# Editing a helical minibinder against a RinA family regulator

The starting design was an 81-residue helical minibinder, and its target was a phage transcriptional regulator of the RinA family. All structures and binding outcomes described here were computed rather than measured.

Target sequence: MVKTGTVHTEILKSLVNEFLSYSYWQRQKSELEEDLAILEERMYELSGISYDGIPQKNRKQNQESRLIQLITDKEKIEERLRFIQSKEDFVKEMMDIMSENDQEFIMKSLIYRSAYDTNDSIGMKSSITESGVRYKINTIISRTFEEYLTKETKKGGKVEQTAG

Starting binder sequence: DILDEIEELIDEAEELFEKIKKKPDEAAKKEAELQYHFVIRRGPSAFLAARSNGDDPDFDELKQFKKIIKLILKEFKKLLE

A model of the two together, with the target as the first chain:
């Protein structure tokens, strides 16, 4: 690990935060998937055939406007789901590089960390000090990210970003 | 617009990184490669966050990314003197 001060520290904090937020994003994904299912049901109902013979004066225009709004809302949900998927994919790819022992530790210390957990409380469960927990997290994440970047270079050699 | 600002910062980081690759200092090049690849891997996530919120992007994530890339640019400029 190279000592470059503030830059290295901020990168490491950002990487650790990805793991800390993983469970939150899984819950948000579930909520959005439920919202999407409800929205798709409404779109199906609006596009269905009606036999009630209701006069057509403003009905067709109102249905088109409502359907356009539902399509817009669906697109927003789908974009949010793609964002969440990219967050989950990064964490999963990092986890796949780790050894089984490192995976278990990161699951306990970051992914399943409760709001009331501290490095001290996690350390007591693992028989290590608070500073030992912090050092172990930082070491695993930093080493894994370096391997992640090496693996991405070999896999495709692509560094091209996908901009929306 | 913070998104336009971030795009300009990413473009500048790429330009400076290409110049750093030409220098003989292998340790500096390896560190710059790590920092630049962080920008590339995290940039798409920041733009997806902005898109998912419509006109109300995830301001905290974008601010954090902007802070980091500015620090990276400062380091890159030092390497180039």
């Amino acid at each position: 690990m190279v000592k470059t001060g503030t830059v290295h520290t901020e990168i490491l904090k950002s990487l650790v935060n990805e793991f800390l937020s993983y469970s939150y994003w899984q819950r948000q994904k579930s909520e959005l998937e439920e919202d999407l299912a409800i929205l798709e049901e409404r779109m199906y109902e609006l596009s269905g055939i009606s036999y009630d013979g209701i006069p057509q004066k403003n009905r067709k225009q109102n249905q088109e406007s409502r359907l356009i709004q539902l399509i817009t809302d669906k697109e927003k949900i789908e974009e949010r789901l793609r964002f969440i998927q990219s967050k989950e994919d990064f964490v999963k790819e990092m986890m796949d590089i780790m050894s089984e022992n490192d995976q278990e530790f990161i699951m306990k210390s970051l992914i399943y960390r409760s709001a009331y957990d501290t490095n001290d409380s996690i350390g007591m469960k693992s028989s290590i000090t608070e500073s030992g927990v912090r050092y172990k997290i930082n070491t695993i994440i930093s080493r894994t990210f370096e391997e992640y970047l090496t693996k991405e270079t070999k896999k495709g050699g692509k560094v091209e970003q996908t901009a929306g | 617009d913070i998104l336009d600002e971030i795009e300009e910062l990413i473009d500048e980081a790429e330009e400076l990184f290409e110049k750093i690759k030409k220098k003989p200092d292998e340790a500096a090049k390896k560190e710059a490669e790590l920092q630049y690849h962080f920008v590339i891997r995290r940039g798409p996530s920041a733009f997806l966050a902005a898109r998912s919120n419509g006109d109300d992007p995830d301001f905290d994530e974008l601010k954090q990314f902007k802070k980091i890339i500015k620090l990276i640019l400062k380091e890159f400029k030092k390497l180039l003197e």

The binder met the target with its second and third helices. Along helix 2, Leu34 and Phe38 lay against a hydrophobic patch formed by target Ile11, Phe145 and Leu149, while binder Leu48 and Ala49 covered target Phe83. Helix 3 supplied salt bridges from Glu61 to target Lys87 and from Lys67 to target Glu10.

## Arginine 42 to phenylalanine and serine 52 to alanine

On binder helix 2, Arg42 paired with target Glu18 but sat near the positive target Lys87, and Ser52 touched target Arg80. Checked in silico, the pair of edits looked like an upgrade.

Phe42 rested against target Leu15, Glu18 and Phe90, and Ala52 against target Glu79 and Arg80. The ring may have suited its hydrophobic neighbors while removing a repulsion, though neither edit was tested alone. This variant became the working design.

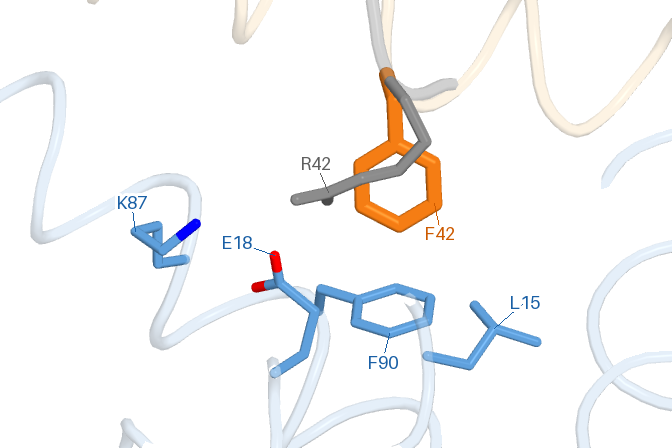
Arginine 42 to phenylalanine, with the old side chain gray, the new one orange, and target Leu15, Glu18, Lys87 and Phe90 blue. Dashes in these pictures mark polar contacts in a single prediction; the text goes by what most predictions agree on, which may be fewer bonds.

## Leucine 71 to phenylalanine

Leu71, on binder helix 3, leaned on target Glu10. Predicted binding after the edit was sharply reduced.

The complex could not be modelled reliably, leaving no new contacts to interpret. A rigid ring may have been too bulky here. Leucine stayed.

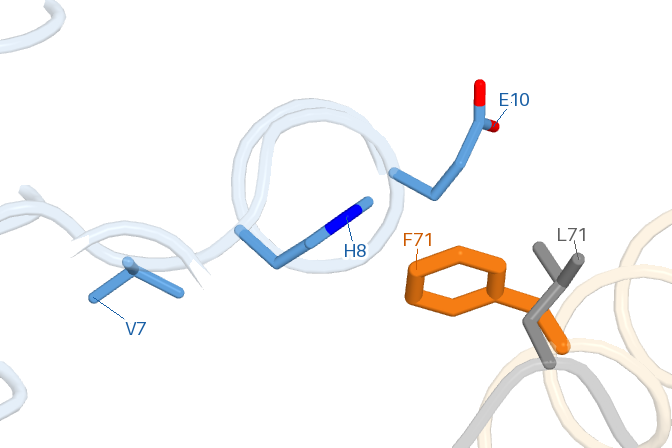
Leucine 71 to phenylalanine, near target Val7, His8 and Glu10.

## Leucine 34 to tyrosine

Binder Leu34 sat against target Ile11, Phe145 and Leu149. Tyrosine, placed at this position, yielded a binder predicted to be tighter.

Tyr34 kept those neighbors and also reached target His8, suggesting that the larger ring covered the patch more fully. The edit was carried forward.

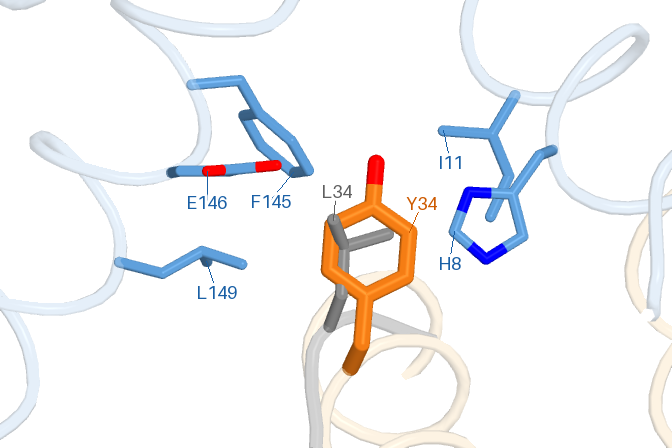
Leucine 34 to tyrosine, with target His8, Ile11, Phe145 and Leu149.

## Isoleucine 10 to arginine, glutamate 31 to lysine, arginine 41 to glutamate and leucine 48 to arginine

Ile10, on binder helix 1, had no lasting target contact. On helix 2, Glu31 hydrogen-bonded to target His8, Arg41 to target Tyr148 and the Ser86 backbone, and Leu48 touched target Arg82 and Phe83. Here the edits greatly lowered computed binding.

No trustworthy arrangement of the complex emerged. Losing Arg41's hydrogen bonds or putting a positive charge beside target Arg82 could have hurt, but the causes could not be separated. The variant was discarded.

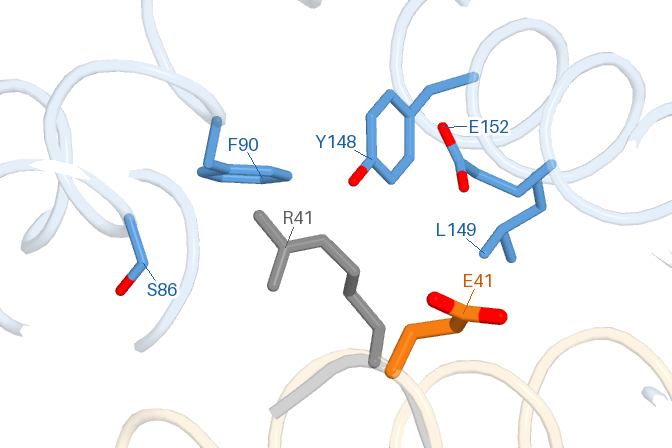
Arginine 41 to glutamate, with target Ser86, Phe90, Tyr148 and Glu152.

## Lysine 74 to glutamate

Lys74, on binder helix 3, had no regular partner on the target. When glutamate was tried, binding held steady, per the model.

Glu74 found no partner either, which probably explains why reversing the charge mattered so little. The working design kept lysine.

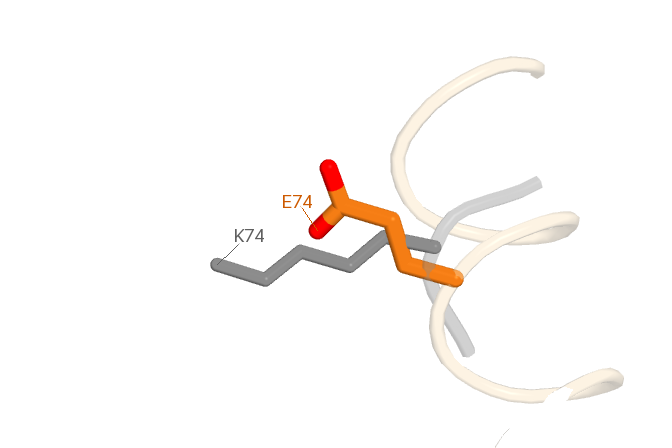
Lysine 74 to glutamate, with no target residue close enough to draw.

## Isoleucine 68 to leucine

Ile68, on binder helix 3, pressed against target Glu10 and Ile11. Checked in silico, leucine looked like a downgrade.

Leu68 touched the same residues, but binder Lys67 lost its salt bridge to target Glu10, and binder Gln64 left target Ser14. Moving the side chain's branch point may have unsettled its neighbors. Isoleucine was retained.

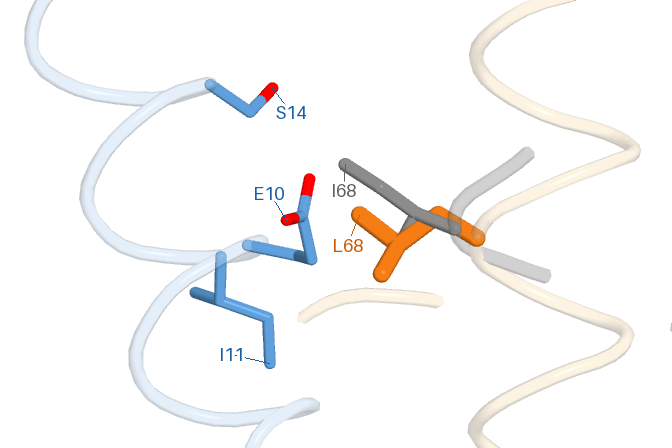
Isoleucine 68 to leucine, beside target Glu10, Ile11 and Ser14.

## Isoleucine 10 to leucine

Binder Ile10 made no persistent contact with the target. Predicted binding after the edit was essentially unchanged.

Leu10 likewise stayed out of the interface, so a similar hydrophobic residue probably had little to alter. The edit was not kept.

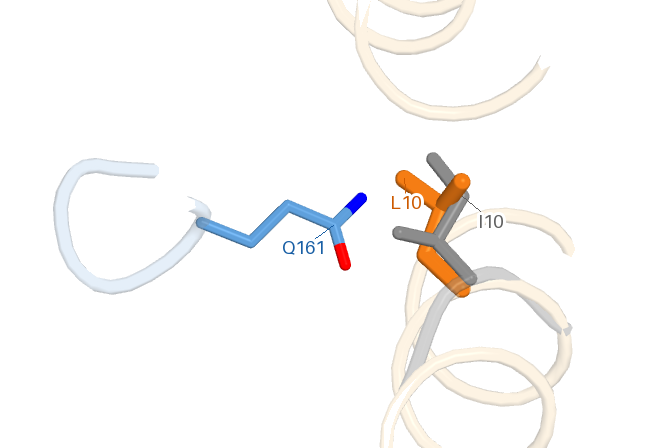
Isoleucine 10 to leucine, with target Gln161.

## Isoleucine 10 to histidine, leucine 48 to valine, glutamate 61 to phenylalanine and lysine 67 to arginine

In the binder, Ile10 lay outside the interface, Leu48 touched target Arg82 and Phe83, and Glu61 and Lys67 paired with target Lys87 and Glu10, respectively. These edits, applied together, yielded a binder predicted to be about equivalent to the working design.

His10 gained no partner, Val48 met target Glu79 and Phe83, and Arg67 preserved its salt bridge. Phe61 touched target Lys87 without a charge pair, while binder Pro57 reached target Tyr24 and Trp25. Gains and losses may have cancelled, and nothing was carried forward.

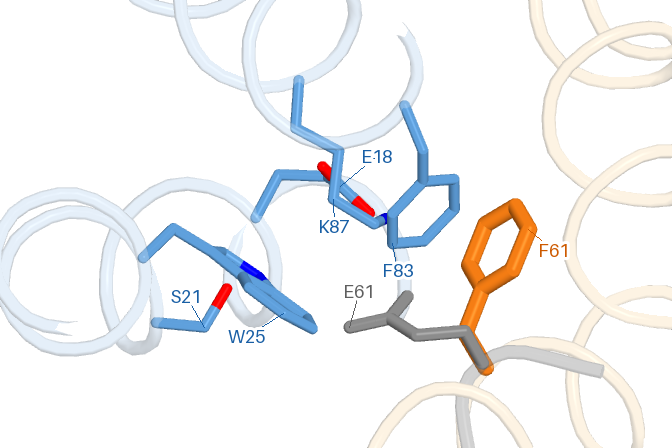
Glutamate 61 to phenylalanine, with target Glu18, Trp25, Phe83 and Lys87.

## Phenylalanine 47 to tyrosine

Phe47, although on binder helix 2, did not consistently touch the target. Here tyrosine kept modelled binding steady.

Tyr47 only grazed Gly164, at the end of the target chain, so its hydroxyl apparently added little. Phenylalanine remained.

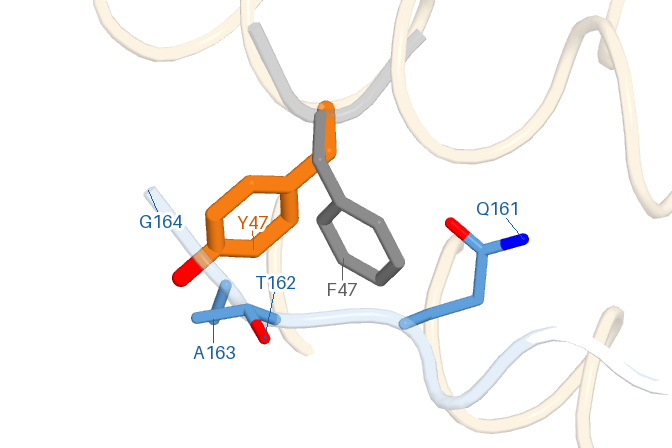
Phenylalanine 47 to tyrosine, near target Gln161, Thr162, Ala163 and Gly164.

## Phenylalanine 38 to tryptophan

Binder Phe38 lay on target Ile11 and Ser14. When tryptophan was tried, binding rose, per the model.

Trp38 spanned target Ile11 and Phe145, and binder Gln64 gained a hydrogen bond to target Ser14. The broader ring may have filled the space better while letting that serine find a polar partner. The edit joined the working design.

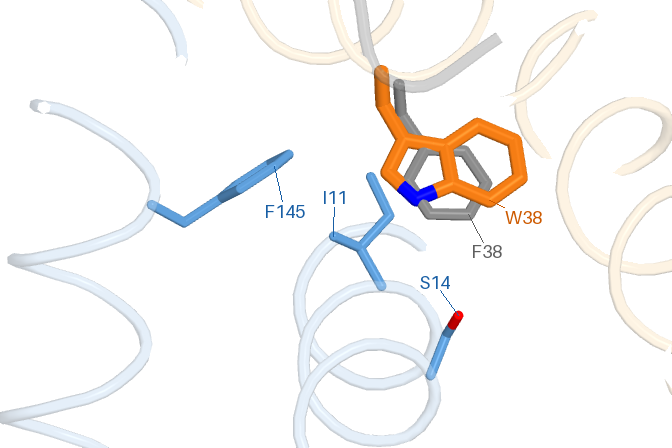
Phenylalanine 38 to tryptophan, with target Ile11, Ser14 and Phe145.

## Leucine 48 to tyrosine

Binder Leu48 now rested on target Phe83. Checked in silico, tyrosine looked like a step down.

Tyr48 touched target Phe83 and Ser86, but binder Gln64 lost its hydrogen bond to target Ser14, and binder Glu61 no longer pressed against target Lys87. The ring's bulk may have shifted the binder. Leucine stayed.

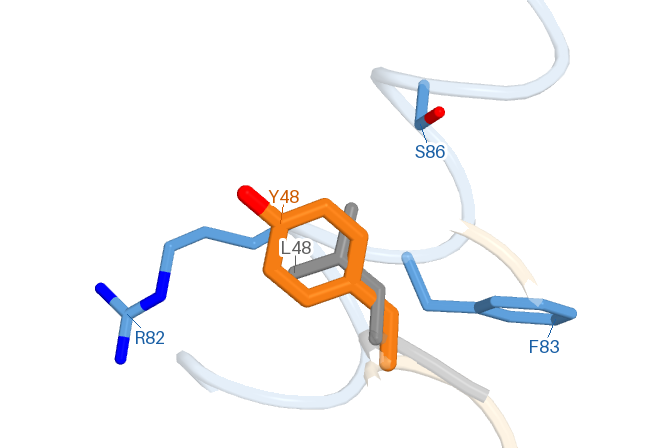
Leucine 48 to tyrosine, with target Arg82, Phe83 and Ser86.

## Glutamine 35 to phenylalanine

Gln35, on binder helix 2, touched target Val7. Computed binding after the edit was about the same.

Phe35 extended across target Val7, His8 and Ile11. That gain was perhaps offset as binder Glu31 stopped leaning on target His8 and binder Gln64 lost its hydrogen bond to target Ser14. The working design was unchanged.

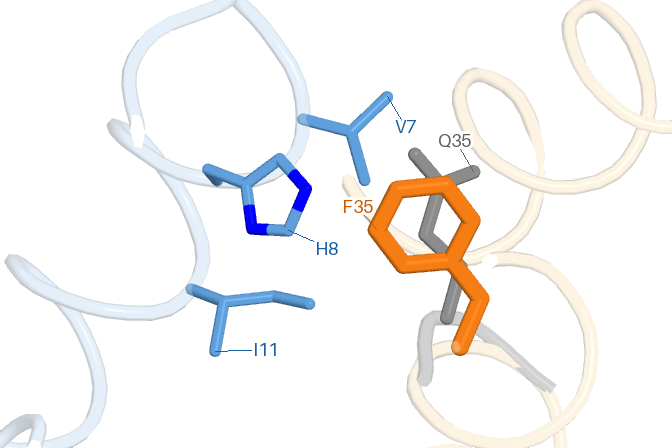
Glutamine 35 to phenylalanine, against target Val7, His8 and Ile11.

## Glutamine 35 to phenylalanine, tryptophan 38 to tyrosine, serine 45 to glutamine and glutamine 64 to arginine

On binder helix 2, Gln35 touched target Val7, Trp38 covered target Ile11 and Phe145, and Ser45 scarcely reached target Phe83 and Ser86. On helix 3, Gln64 hydrogen-bonded to target Ser14. Applied together, the edits yielded a binder expected to hold the target more tightly.

Gln45 lay against target Phe83 and hydrogen-bonded to target Glu18, Ser86 and the Lys87 backbone. Tyr38 covered target Ile11 and took over the hydrogen bond to Ser14. Arg64 met target Ser14 and Asn17, and Phe35 again spanned target Val7, His8 and Ile11.

The new polar network was a plausible source of the gain, though no single edit could be credited. All four were carried forward.

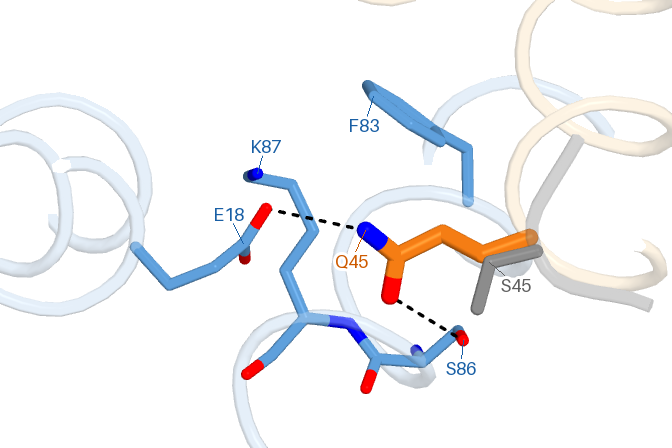
Serine 45 to glutamine, with target Glu18, Phe83, Ser86 and Lys87.

## Leucine 48 to tyrosine, alongside glutamine 45

In the updated binder, Leu48 touched target Arg82 and Phe83. Here tyrosine lowered predicted binding.

Tyr48 retained only target Phe83, while binder Arg64 and Glu75 parted from target Asn17 and Val7, respectively. A loss in both backgrounds suggested that a large ring fitted poorly here. The edit was dropped.

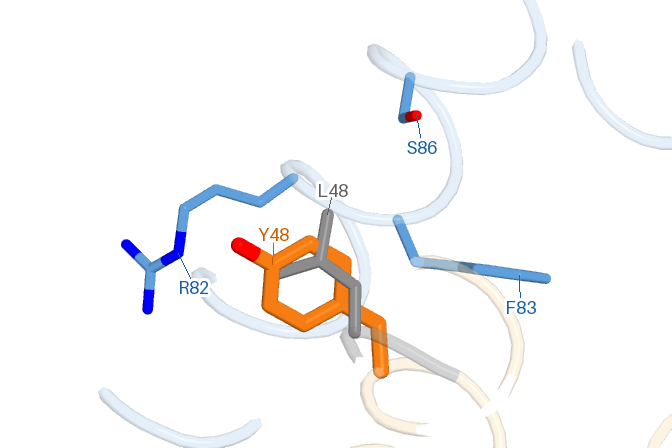
Leucine 48 to tyrosine, beside target Arg82, Phe83 and Ser86.

## Glutamate 61 to glutamine

Binder Glu61 touched target Phe83 and paired with target Lys87, but lay near the negative target Glu18. When glutamine was tried, binding dropped, per the model.

Gln61 traded the salt bridge for a hydrogen bond, and binder Gln45 and Arg41 lost hydrogen bonds to target Glu18 and Ser86, respectively. The charge may have helped organize this network. The earlier variant that tolerated Phe61 lacked Gln45 and carried other edits. Glutamate stayed.

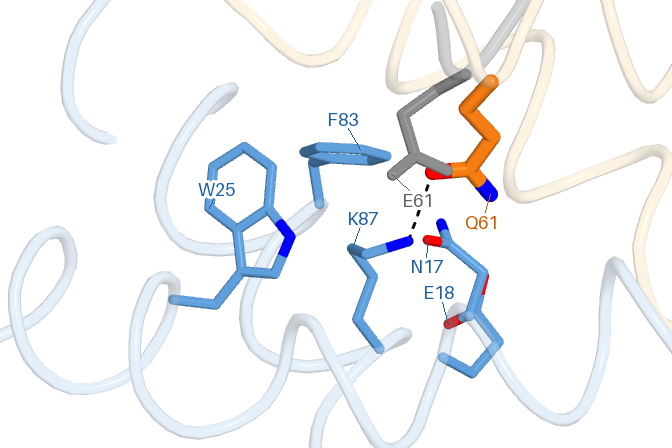
Glutamate 61 to glutamine, with target Glu18, Phe83 and Lys87.

## Glutamine 45 to arginine, alanine 52 to glycine, isoleucine 68 to leucine and glutamate 75 to arginine

In the binder, Gln45 hydrogen-bonded to target Glu18, Ser86 and Lys87, Ala52 touched target Arg80, Ile68 met target Glu10 and Ile11, and Glu75 lay on target Val7. Checked in silico, the combination looked like a downgrade.

Arg45 formed a salt bridge with target Glu18 but gave up glutamine's hydrogen bonds and approached the positive target Lys87. Gly52 and Arg75 only brushed the target, while Leu68 kept its neighbors. Since Leu68 had been unfavorable alone, it may have shared the blame. The variant was set aside.

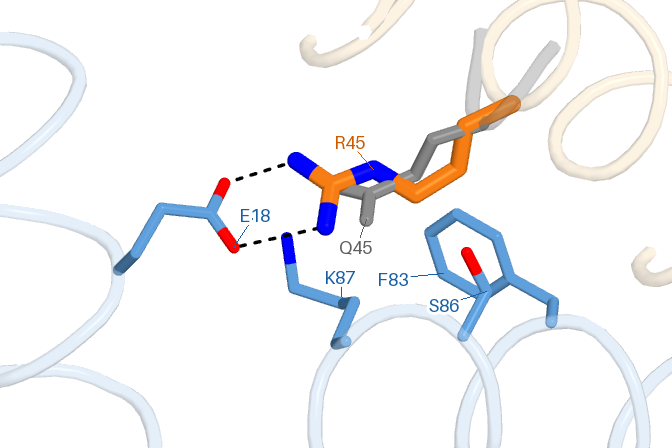
Glutamine 45 to arginine, with target Glu18, Phe83, Ser86 and Lys87.

## Phenylalanine 35 to methionine, leucine 48 to phenylalanine, glutamate 61 to arginine and lysine 67 to tyrosine

Binder Phe35 covered target Val7, His8 and Ile11, and binder Leu48 touched target Arg82 and Phe83. Binder Glu61 and Lys67 held their salt bridges to target Lys87 and Glu10. Predicted binding after these edits was greatly reduced.

Met35 reached only target Val7, and Phe48 only target Phe83. Both salt bridges vanished, Arg61 faced the like-charged target Lys87, and binder Gln45 lost part of its network. Poorer charge matching probably compounded the thinner packing. None of the edits was kept.

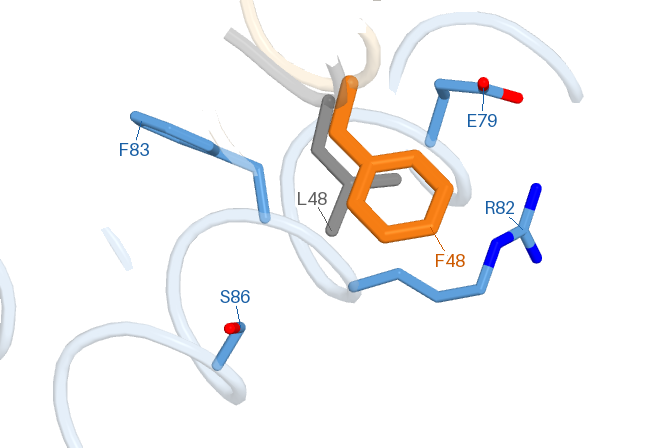
Leucine 48 to phenylalanine, with target Glu79, Arg82, Phe83 and Ser86.

## The final design

The best design overall differed from the start by Tyr34, Phe35, Tyr38, Phe42, Gln45, Ala52 and Arg64. It was predicted to bind far better than the starting design, and its interface was modelled with confidence.

Final binder sequence: DILDEIEELIDEAEELFEKIKKKPDEAAKKEAEYFYHYVIRFGPQAFLAARANGDDPDFDELKRFKKIIKLILKEFKKLLE

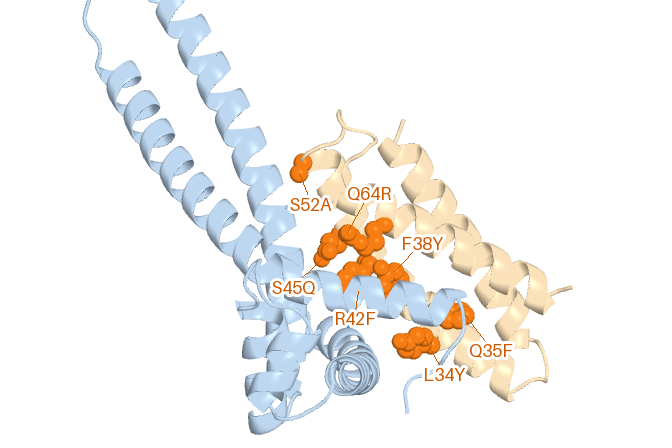
The final complex, with the target pale blue, the binder pale orange and the side chains that differ from the start as orange spheres.

## What this target wants from a binder

The predictions favored aromatic side chains along binder helix 2, over the target surface around Ile11, Leu15, Phe90 and Phe145. The clearest evidence came from tyrosine at 34 and tryptophan at 38, each tested alone. Binder Tyr38, Phe42 and Phe35 arrived in favorable groups, although Phe35 was neutral by itself.

Around target Glu18, Ser86 and Lys87, the favored design offered polar partners: Arg41 and Gln45 for hydrogen bonds and Glu61 for a salt bridge. It also kept a positive residue at binder position 67, facing target Glu10, and aliphatic side chains at 48, 68 and 71.

The predictions argued against tyrosine at binder position 48, phenylalanine at 71, leucine at 68 and glutamine at 61. Charge reversals at 41 and 61 appeared only within strongly unfavorable groups, while single edits outside the interface, at 10, 47 and 74, offered no computed gain.